Reshaping an antibody against ribonuclease P protein

The binder covers a lysine- and arginine-rich helix, with neighbouring strands and a loop, on the ribonuclease P protein component from Eubacteriales. Aromatic and aliphatic side chains lie among the charges. Every structure and outcome here comes from a model, and none has been checked by experiment.

Target: MMKTISLKQNRDFQRLYKRGGKAVSKNLIIYYRKNQEQGHRVGITVSKKVGSAVVRNKVKRRIKECFRKVEGKIPKPHDIVIVARPRCAESEFSDILKDLEKLVIESGLCE

Starting antibody Fv: VH: EVQLQQSGPELVKPGASVKISCKASGYDFEESFMHWVKQSHGKSLEWVGYTQLIIDLTGYNQKFKSKATLTLDNSSRTAYMELRSLTSEDSAVYYCVRDGGPGGGGALAYWGQGTTLTVSS VL: DIKMTQSPSSMYASLGERVTITCKASQGIDNYLSWFQQKPGKSPKTLIYRASNLMDGVPSRFSGSGSGQDYSLTISSLEYEDMGIYYCLQDESNPFTFGAGTKLELK

Computed backbone of the complex, before any changes:
């Protein structure tokens, strides 16, 4: 199983934005692109419209857990940024997970 | 129709600061990169930097990092560039430029009308 | 920083001529190159992005080509309204850098 690491740098997102794809759901936006690394590089960002810093941190943790459940379905290494939309603060974990699973399929990340 | 409306010309004294605004329209303001470009008299174009709200990113050309501060206000859909410690070398036309989105390779796509800054010597 | 070298710095051409302007990057830029036109007293206008894609509303007489370090803008048949200054920009690497421009004047 590929080892997933954090995507942290400004340059990495800009390249992802310029060179990759985008998919949108009620709860999430993802930006994605195949990479030449040994594993996934994943960033999670929570829209400021979601709420307070406390609320945003809770949402971020839930999205991290959702990604752990789907990362095994992504056989090739990718750069991925997952953006939480305002609705995430009011959505159940299962709805967020369902959205992420749908976006992974729609984006061709499963192949 | 104008998509990017910049603030008007500025005439300022050396040592002062100025804040140039760029009001945008469209639903993708939060997701788009807003760039700033300096055009010195003659024809030299220089990229100053960009801002992007939803990922909370700001990137600078190192040449301008001590000169410019780039910010966004999502509620008014306005980008700002503050230039400080002005000298005559800062006299130029400044443009805000919105990118074309991921499908356009993130290219500088839509230009504001420009803001002329004159720093009296 | 990636240096962008435009050639020529200026030129005169007649209506109907084929015009080619070149831009050379100091290292590969993977087709992240744009072309802009600036008419006197106006903002720059983006003509081409990612080396060869025309912006909406740009006449088909404009085309872009190239790869790696070497890129060209071609106007297949020059028209009066094409007078102005043309710039290239690489946006592969920070800082994004412009060429010095090519002034195109009608004979």

Numbering is sequential along each chain. Binder residues are marked heavy or light; all others belong to the target. Each mutant is built on and compared with the incumbent, the best design so far.

What would you expect from heavy L53S with light E92D? Prediction: much weaker binding. Heavy Leu53 in CDR-H2 has no steady contact, while light Glu92 in CDR-L3 forms salt bridges with Arg15 and Arg19. Aspartate keeps the charge with less reach, but the mutant cannot be placed reliably, so the cause is unclear.

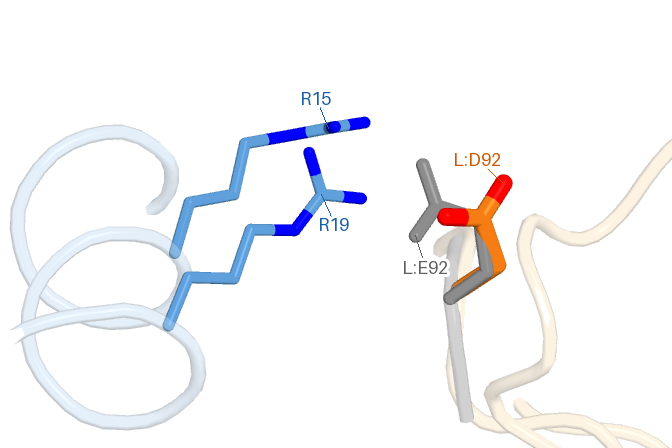
Light E92D on the incumbent's pose near Arg15 and Arg19, with the old side chain gray, the new one orange and target residues blue. Dashes in these pictures mark polar contacts in a single prediction; the text follows the consensus of the predictions, so the two can differ.

Would heavy G101F with light F96Y make binding worse or better? Prediction: far worse. Heavy Gly101 in CDR-H3 grazes Tyr17, and light Phe96 grazes Gln14 and Lys18. No dependable pose emerges; the added bulk may not fit.

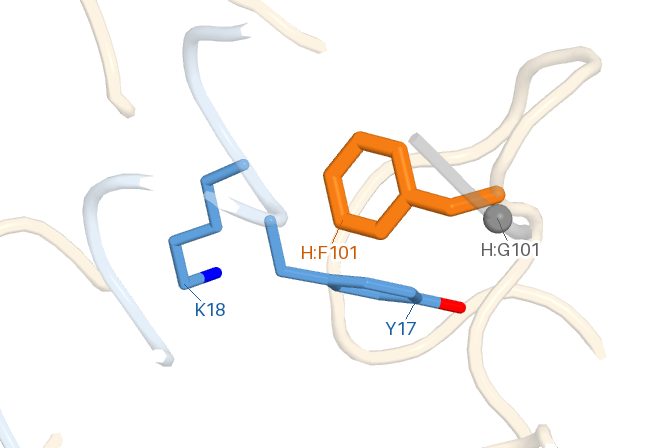
Heavy G101F on the incumbent's pose, beside Tyr17 and Lys18.

Is heavy Y50Q with light Y32L worth pursuing? Prediction: no, it binds far worse. Heavy Tyr50 hydrogen-bonds to Asn10 and lies against Gln14, while light Tyr32 in CDR-L1 rests on Arg19. Losing both rings may remove flat supporting surfaces, though the new pose is uncertain.

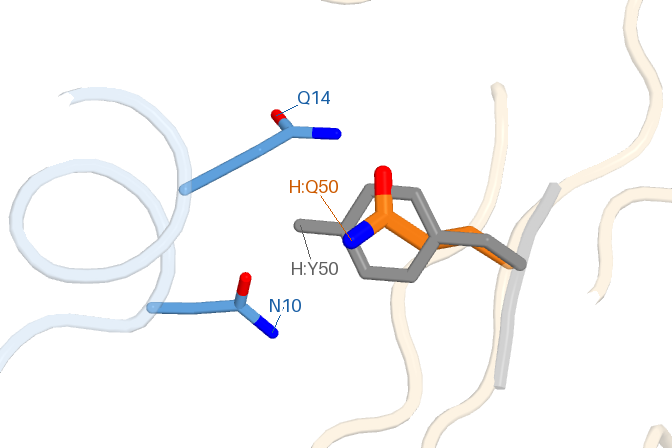
Heavy Y50Q on the incumbent's pose, near Asn10 and Gln14.

What should heavy E30S with light F96Y do? Prediction: weaken binding greatly. Serine cannot keep the salt bridge from heavy Glu30 in CDR-H1 to Lys49, and tyrosine adds a hydroxyl near Gln14 and Lys18. The model finds no convincing arrangement, and either substitution could be responsible.

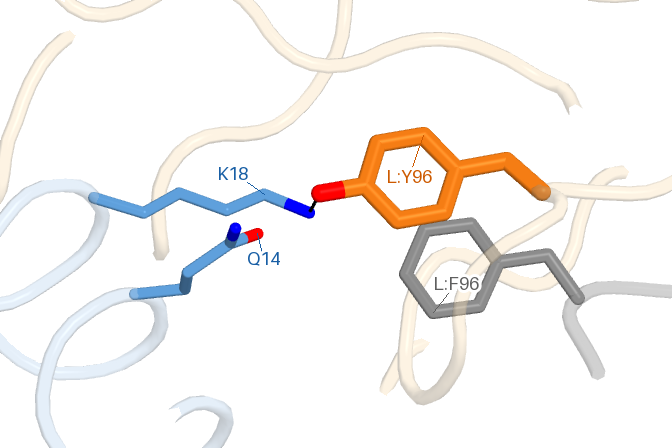
Light F96Y with Gln14 and Lys18.

Would heavy Y50F with heavy D99H hurt or help? Prediction: it hurts binding badly. Phenylalanine lacks the hydroxyl that bonds to Asn10, and histidine replaces a CDR-H3 aspartate that touches and hydrogen-bonds to Tyr17. These polar links may matter, but there is no trustworthy pose to inspect.

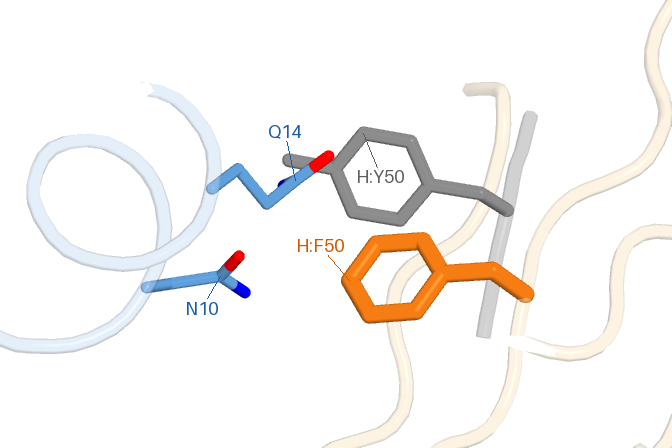
Heavy Y50F with Asn10 and Gln14.

Is heavy I54L with heavy I55L worth pursuing? Prediction: yes, it binds better. In CDR-H2, heavy Leu54 keeps the contact with Val83 and adds Tyr31, while heavy Leu55 still lies against Phe13 and Thr45. Moving the side-chain branch outward may suit this largely nonpolar patch.

Elsewhere, heavy Glu31 gains contact with Tyr17 and a hydrogen bond to Tyr31, and heavy Gly103 bonds backbone to backbone with Tyr17. The salt bridges from heavy Asp56 to Lys48 and light Asp91 to Lys18 disappear. Both leucines carry forward in the new incumbent.

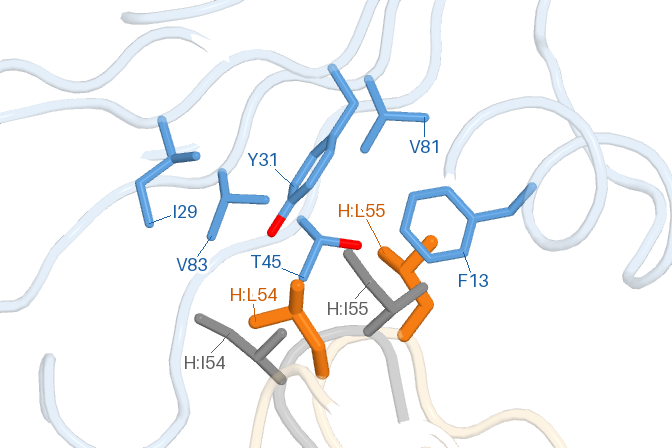
Heavy I54L and I55L among Phe13, Ile29, Tyr31, Thr45, Val81 and Val83.

What would you expect from heavy L55K with light E92W? Prediction: much weaker binding. Lysine brings charge to the contact with Phe13 and Thr45, and tryptophan removes the acid paired with Arg15 and Arg19. Both seem ill suited to a positively charged target, and the pose becomes unreliable.

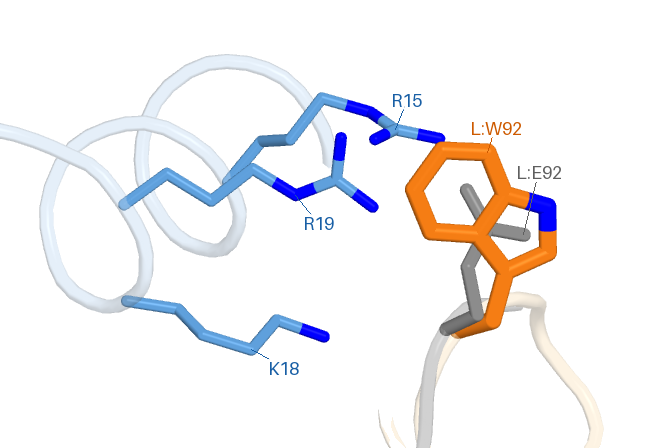
Light E92W on the incumbent's pose, near Arg15, Lys18 and Arg19.

Would heavy D99L with light N94Q make binding worse or better? Prediction: far worse. Heavy Leu99 touches Tyr17 and Lys18 but cannot keep aspartate's hydrogen bond to Tyr17. Light Asn94 hydrogen-bonds to Gln14, whereas the longer glutamine only brushes Gln14 and Arg11. Backbone bonds from heavy Gly103 and Gly104 to Tyr17 and Lys18 also go. Light Asp91 regains its salt bridge, apparently too little compensation.

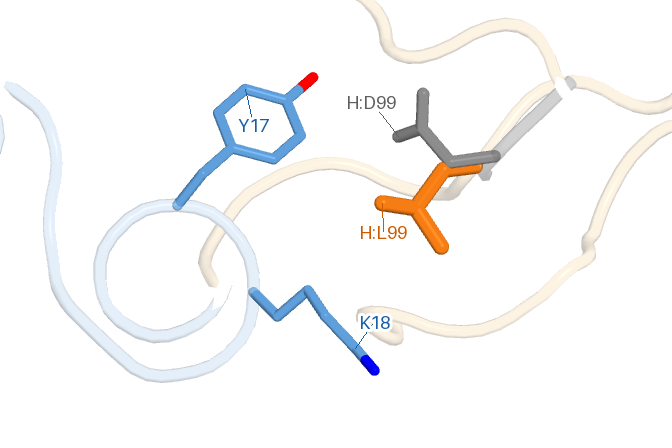
Heavy D99L with Tyr17 and Lys18.

Does heavy L57F with light S93H merit pursuit? Prediction: no, it binds worse. Heavy Phe57 touches Asn10 and Phe13 as leucine does, and light position 93 makes no steady contact either way. Heavy Tyr50 gains a bond to Gln14 and light Asp91 a salt bridge to Lys18, but heavy Thr58 loses its backbone bond to Asn10, and heavy Gly103 and Gly104 lose theirs. The ring may nudge the loops out of place.

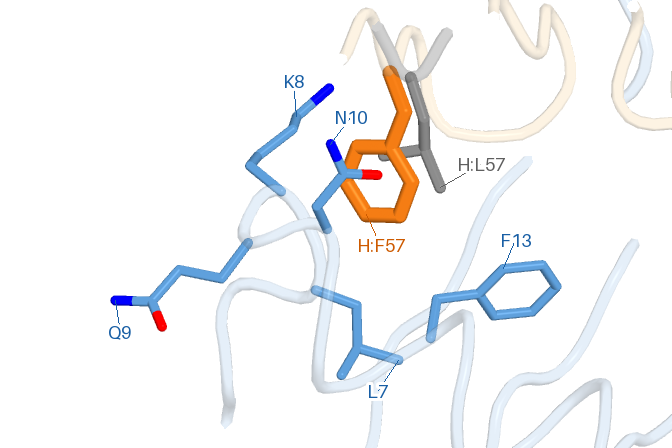
Heavy L57F with Leu7, Lys8, Gln9, Asn10 and Phe13.

What should heavy E31Y with heavy Y50H do? Prediction: weaken binding greatly. The binder takes a different pose. The new tyrosine lies against Lys22, Val24 and Ile29, giving up glutamate's salt bridge to Lys22 and hydrogen bond to target Tyr31. Heavy His50 meets Lys18 instead of Gln14. The original pair may help hold the orientation.

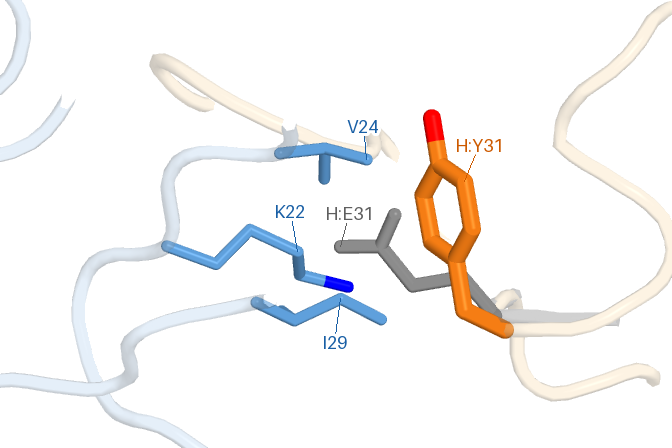
Heavy E31Y near Lys22, Val24 and Ile29, with the old binder laid onto the new pose.

Would heavy Y50V with heavy D99E hurt or help? Prediction: it hurts binding badly. Valine removes the ring against Gln14, and glutamate lengthens the acid bonded to Tyr17. The model cannot settle on a pose, which hints that shape matters here even when charge is kept.

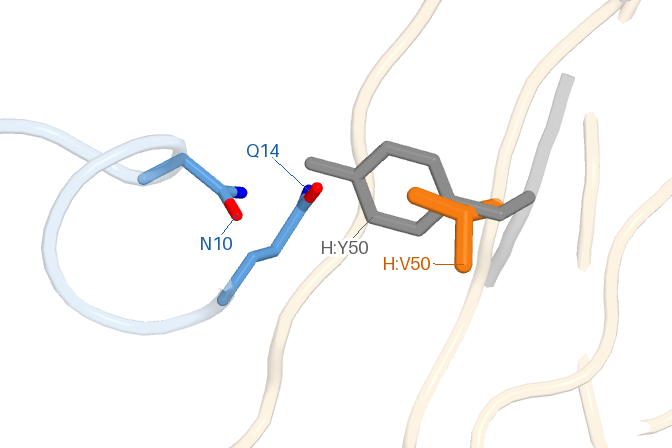
Heavy Y50V with Asn10 and Gln14.

Is heavy L57Y with light Y32F worth pursuing? Prediction: no, it binds worse. Heavy Tyr57 keeps Phe13 but loses Asn10. Light Phe32 still rests on Lys18 and Arg19, without tyrosine's hydrogen bond to Arg19. Heavy Tyr50 trades packing for hydrogen bonds to Asn10 and Gln14, and light Asp91 regains its salt bridge. As with phenylalanine at heavy 57, heavy Thr58 loses its bond to Asn10, suggesting that a ring fits awkwardly.

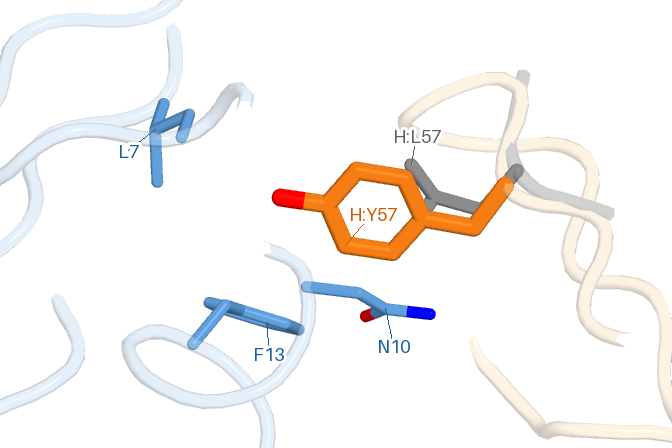
Heavy L57Y near Leu7, Asn10 and Phe13, with the old binder laid onto the new pose.

What would you expect from light Y32R with light S93T? Prediction: much weaker binding. Arginine replaces the ring lying against Lys18 and Arg19, while light Ser93 has no steady contact to lose. Repulsion between like charges is plausible, though no credible pose shows it.

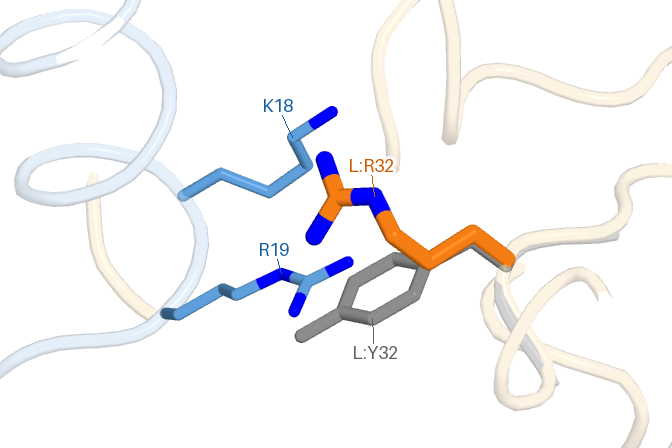
Light Y32R on the incumbent's pose, beside Lys18 and Arg19.

Would heavy S32Y with heavy G101V make binding worse or better? Prediction: far worse. Both original residues are small and only skim Tyr17. The mutant's placement is uncertain; larger side chains may crowd that ring or distort the loops.

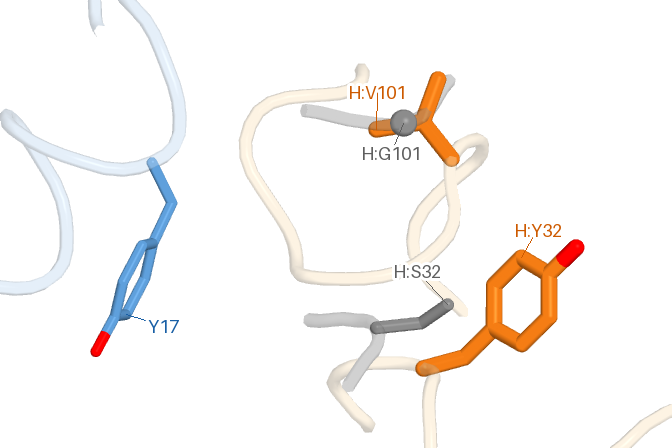
Heavy G101V and S32Y around Tyr17.

Does heavy E30S with light D91N merit pursuit? Prediction: no, it binds far worse. Heavy Glu30 now only brushes Lys49, and light Asp91 makes a backbone hydrogen bond with Lys18 that asparagine could in principle keep. These contacts do not explain the loss of a reliable pose, but removing negative charge may weaken attraction overall.

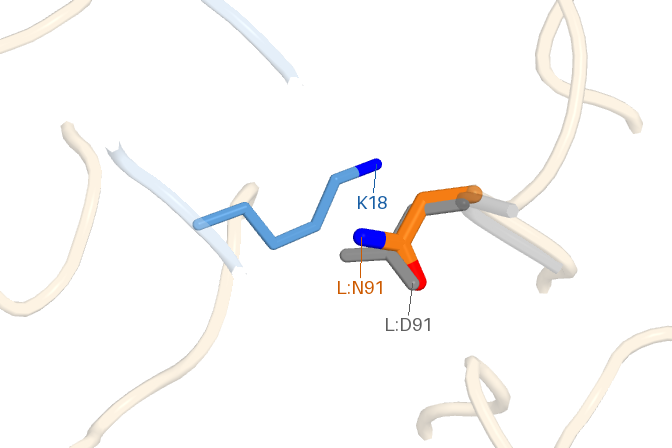
Light D91N on the incumbent's pose, beside Lys18.

What should light M55L with light E92D do? Prediction: probably strengthen binding. Light position 55 in CDR-L2 has no steady contact before or after. Light Asp92 gives up Arg15 but keeps the salt bridge to Arg19 and adds a backbone hydrogen bond there. Heavy Leu54 gains packing and a backbone bond with Thr45, and light Tyr32 bonds to the backbone of Lys18, while heavy Gly103 and Gly104 lose their bonds.

The shorter acid may seat the binder differently. Yet E92D fares badly alongside heavy L53S on the starting design, so context seems to matter, and neither substitution earns sole credit. Both carry forward.

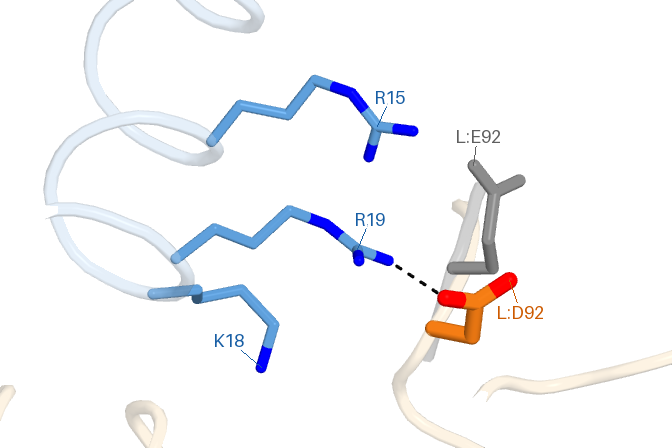
Light E92D with Arg15, Lys18 and Arg19.

The best design combines heavy I54L and I55L with light M55L and E92D. It is predicted to bind far better than the start, with a confidently modelled interface.

Final design: VH: EVQLQQSGPELVKPGASVKISCKASGYDFEESFMHWVKQSHGKSLEWVGYTQLLLDLTGYNQKFKSKATLTLDNSSRTAYMELRSLTSEDSAVYYCVRDGGPGGGGALAYWGQGTTLTVSS VL: DIKMTQSPSSMYASLGERVTITCKASQGIDNYLSWFQQKPGKSPKTLIYRASNLLDGVPSRFSGSGSGQDYSLTISSLEYEDMGIYYCLQDDSNPFTFGAGTKLELK

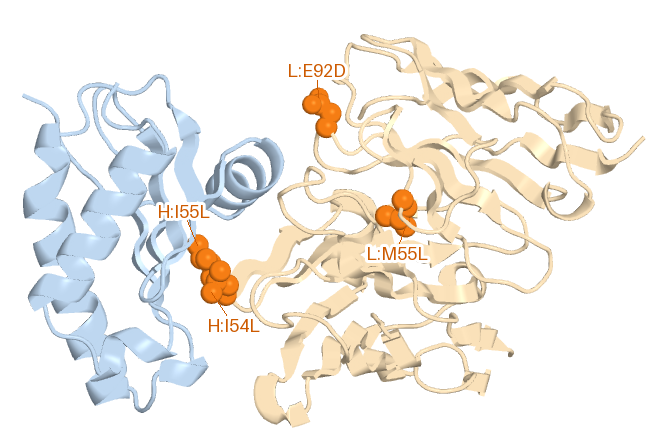
The final complex, with the target pale blue, the binder pale orange and side chains that differ from the start as orange spheres.

What does this target want? The predictions favor leucines at heavy 54, 55 and 57 over the patch formed by Phe13, Thr45 and Val83, with heavy Phe33 against Phe13, Gln14 and Tyr17. They favor well-placed acids: heavy Glu31 for Lys22 and Tyr31, heavy Asp99 for Tyr17, light Asp91 for Lys18, and light Asp30 and Asp92 for Arg19. Heavy Glu30 reaches Ser47 and Lys48. Tyrosine suits heavy 50 against Gln14 and light 32 against Lys18 and Arg19, and light Asn94 supplies a hydrogen bond to Gln14.

The predictions disfavor added positive charge, lost acids, rings at heavy 57 and bulk at heavy 32 or 101. Because every mutant pairs substitutions, these preferences remain inferences about individual positions.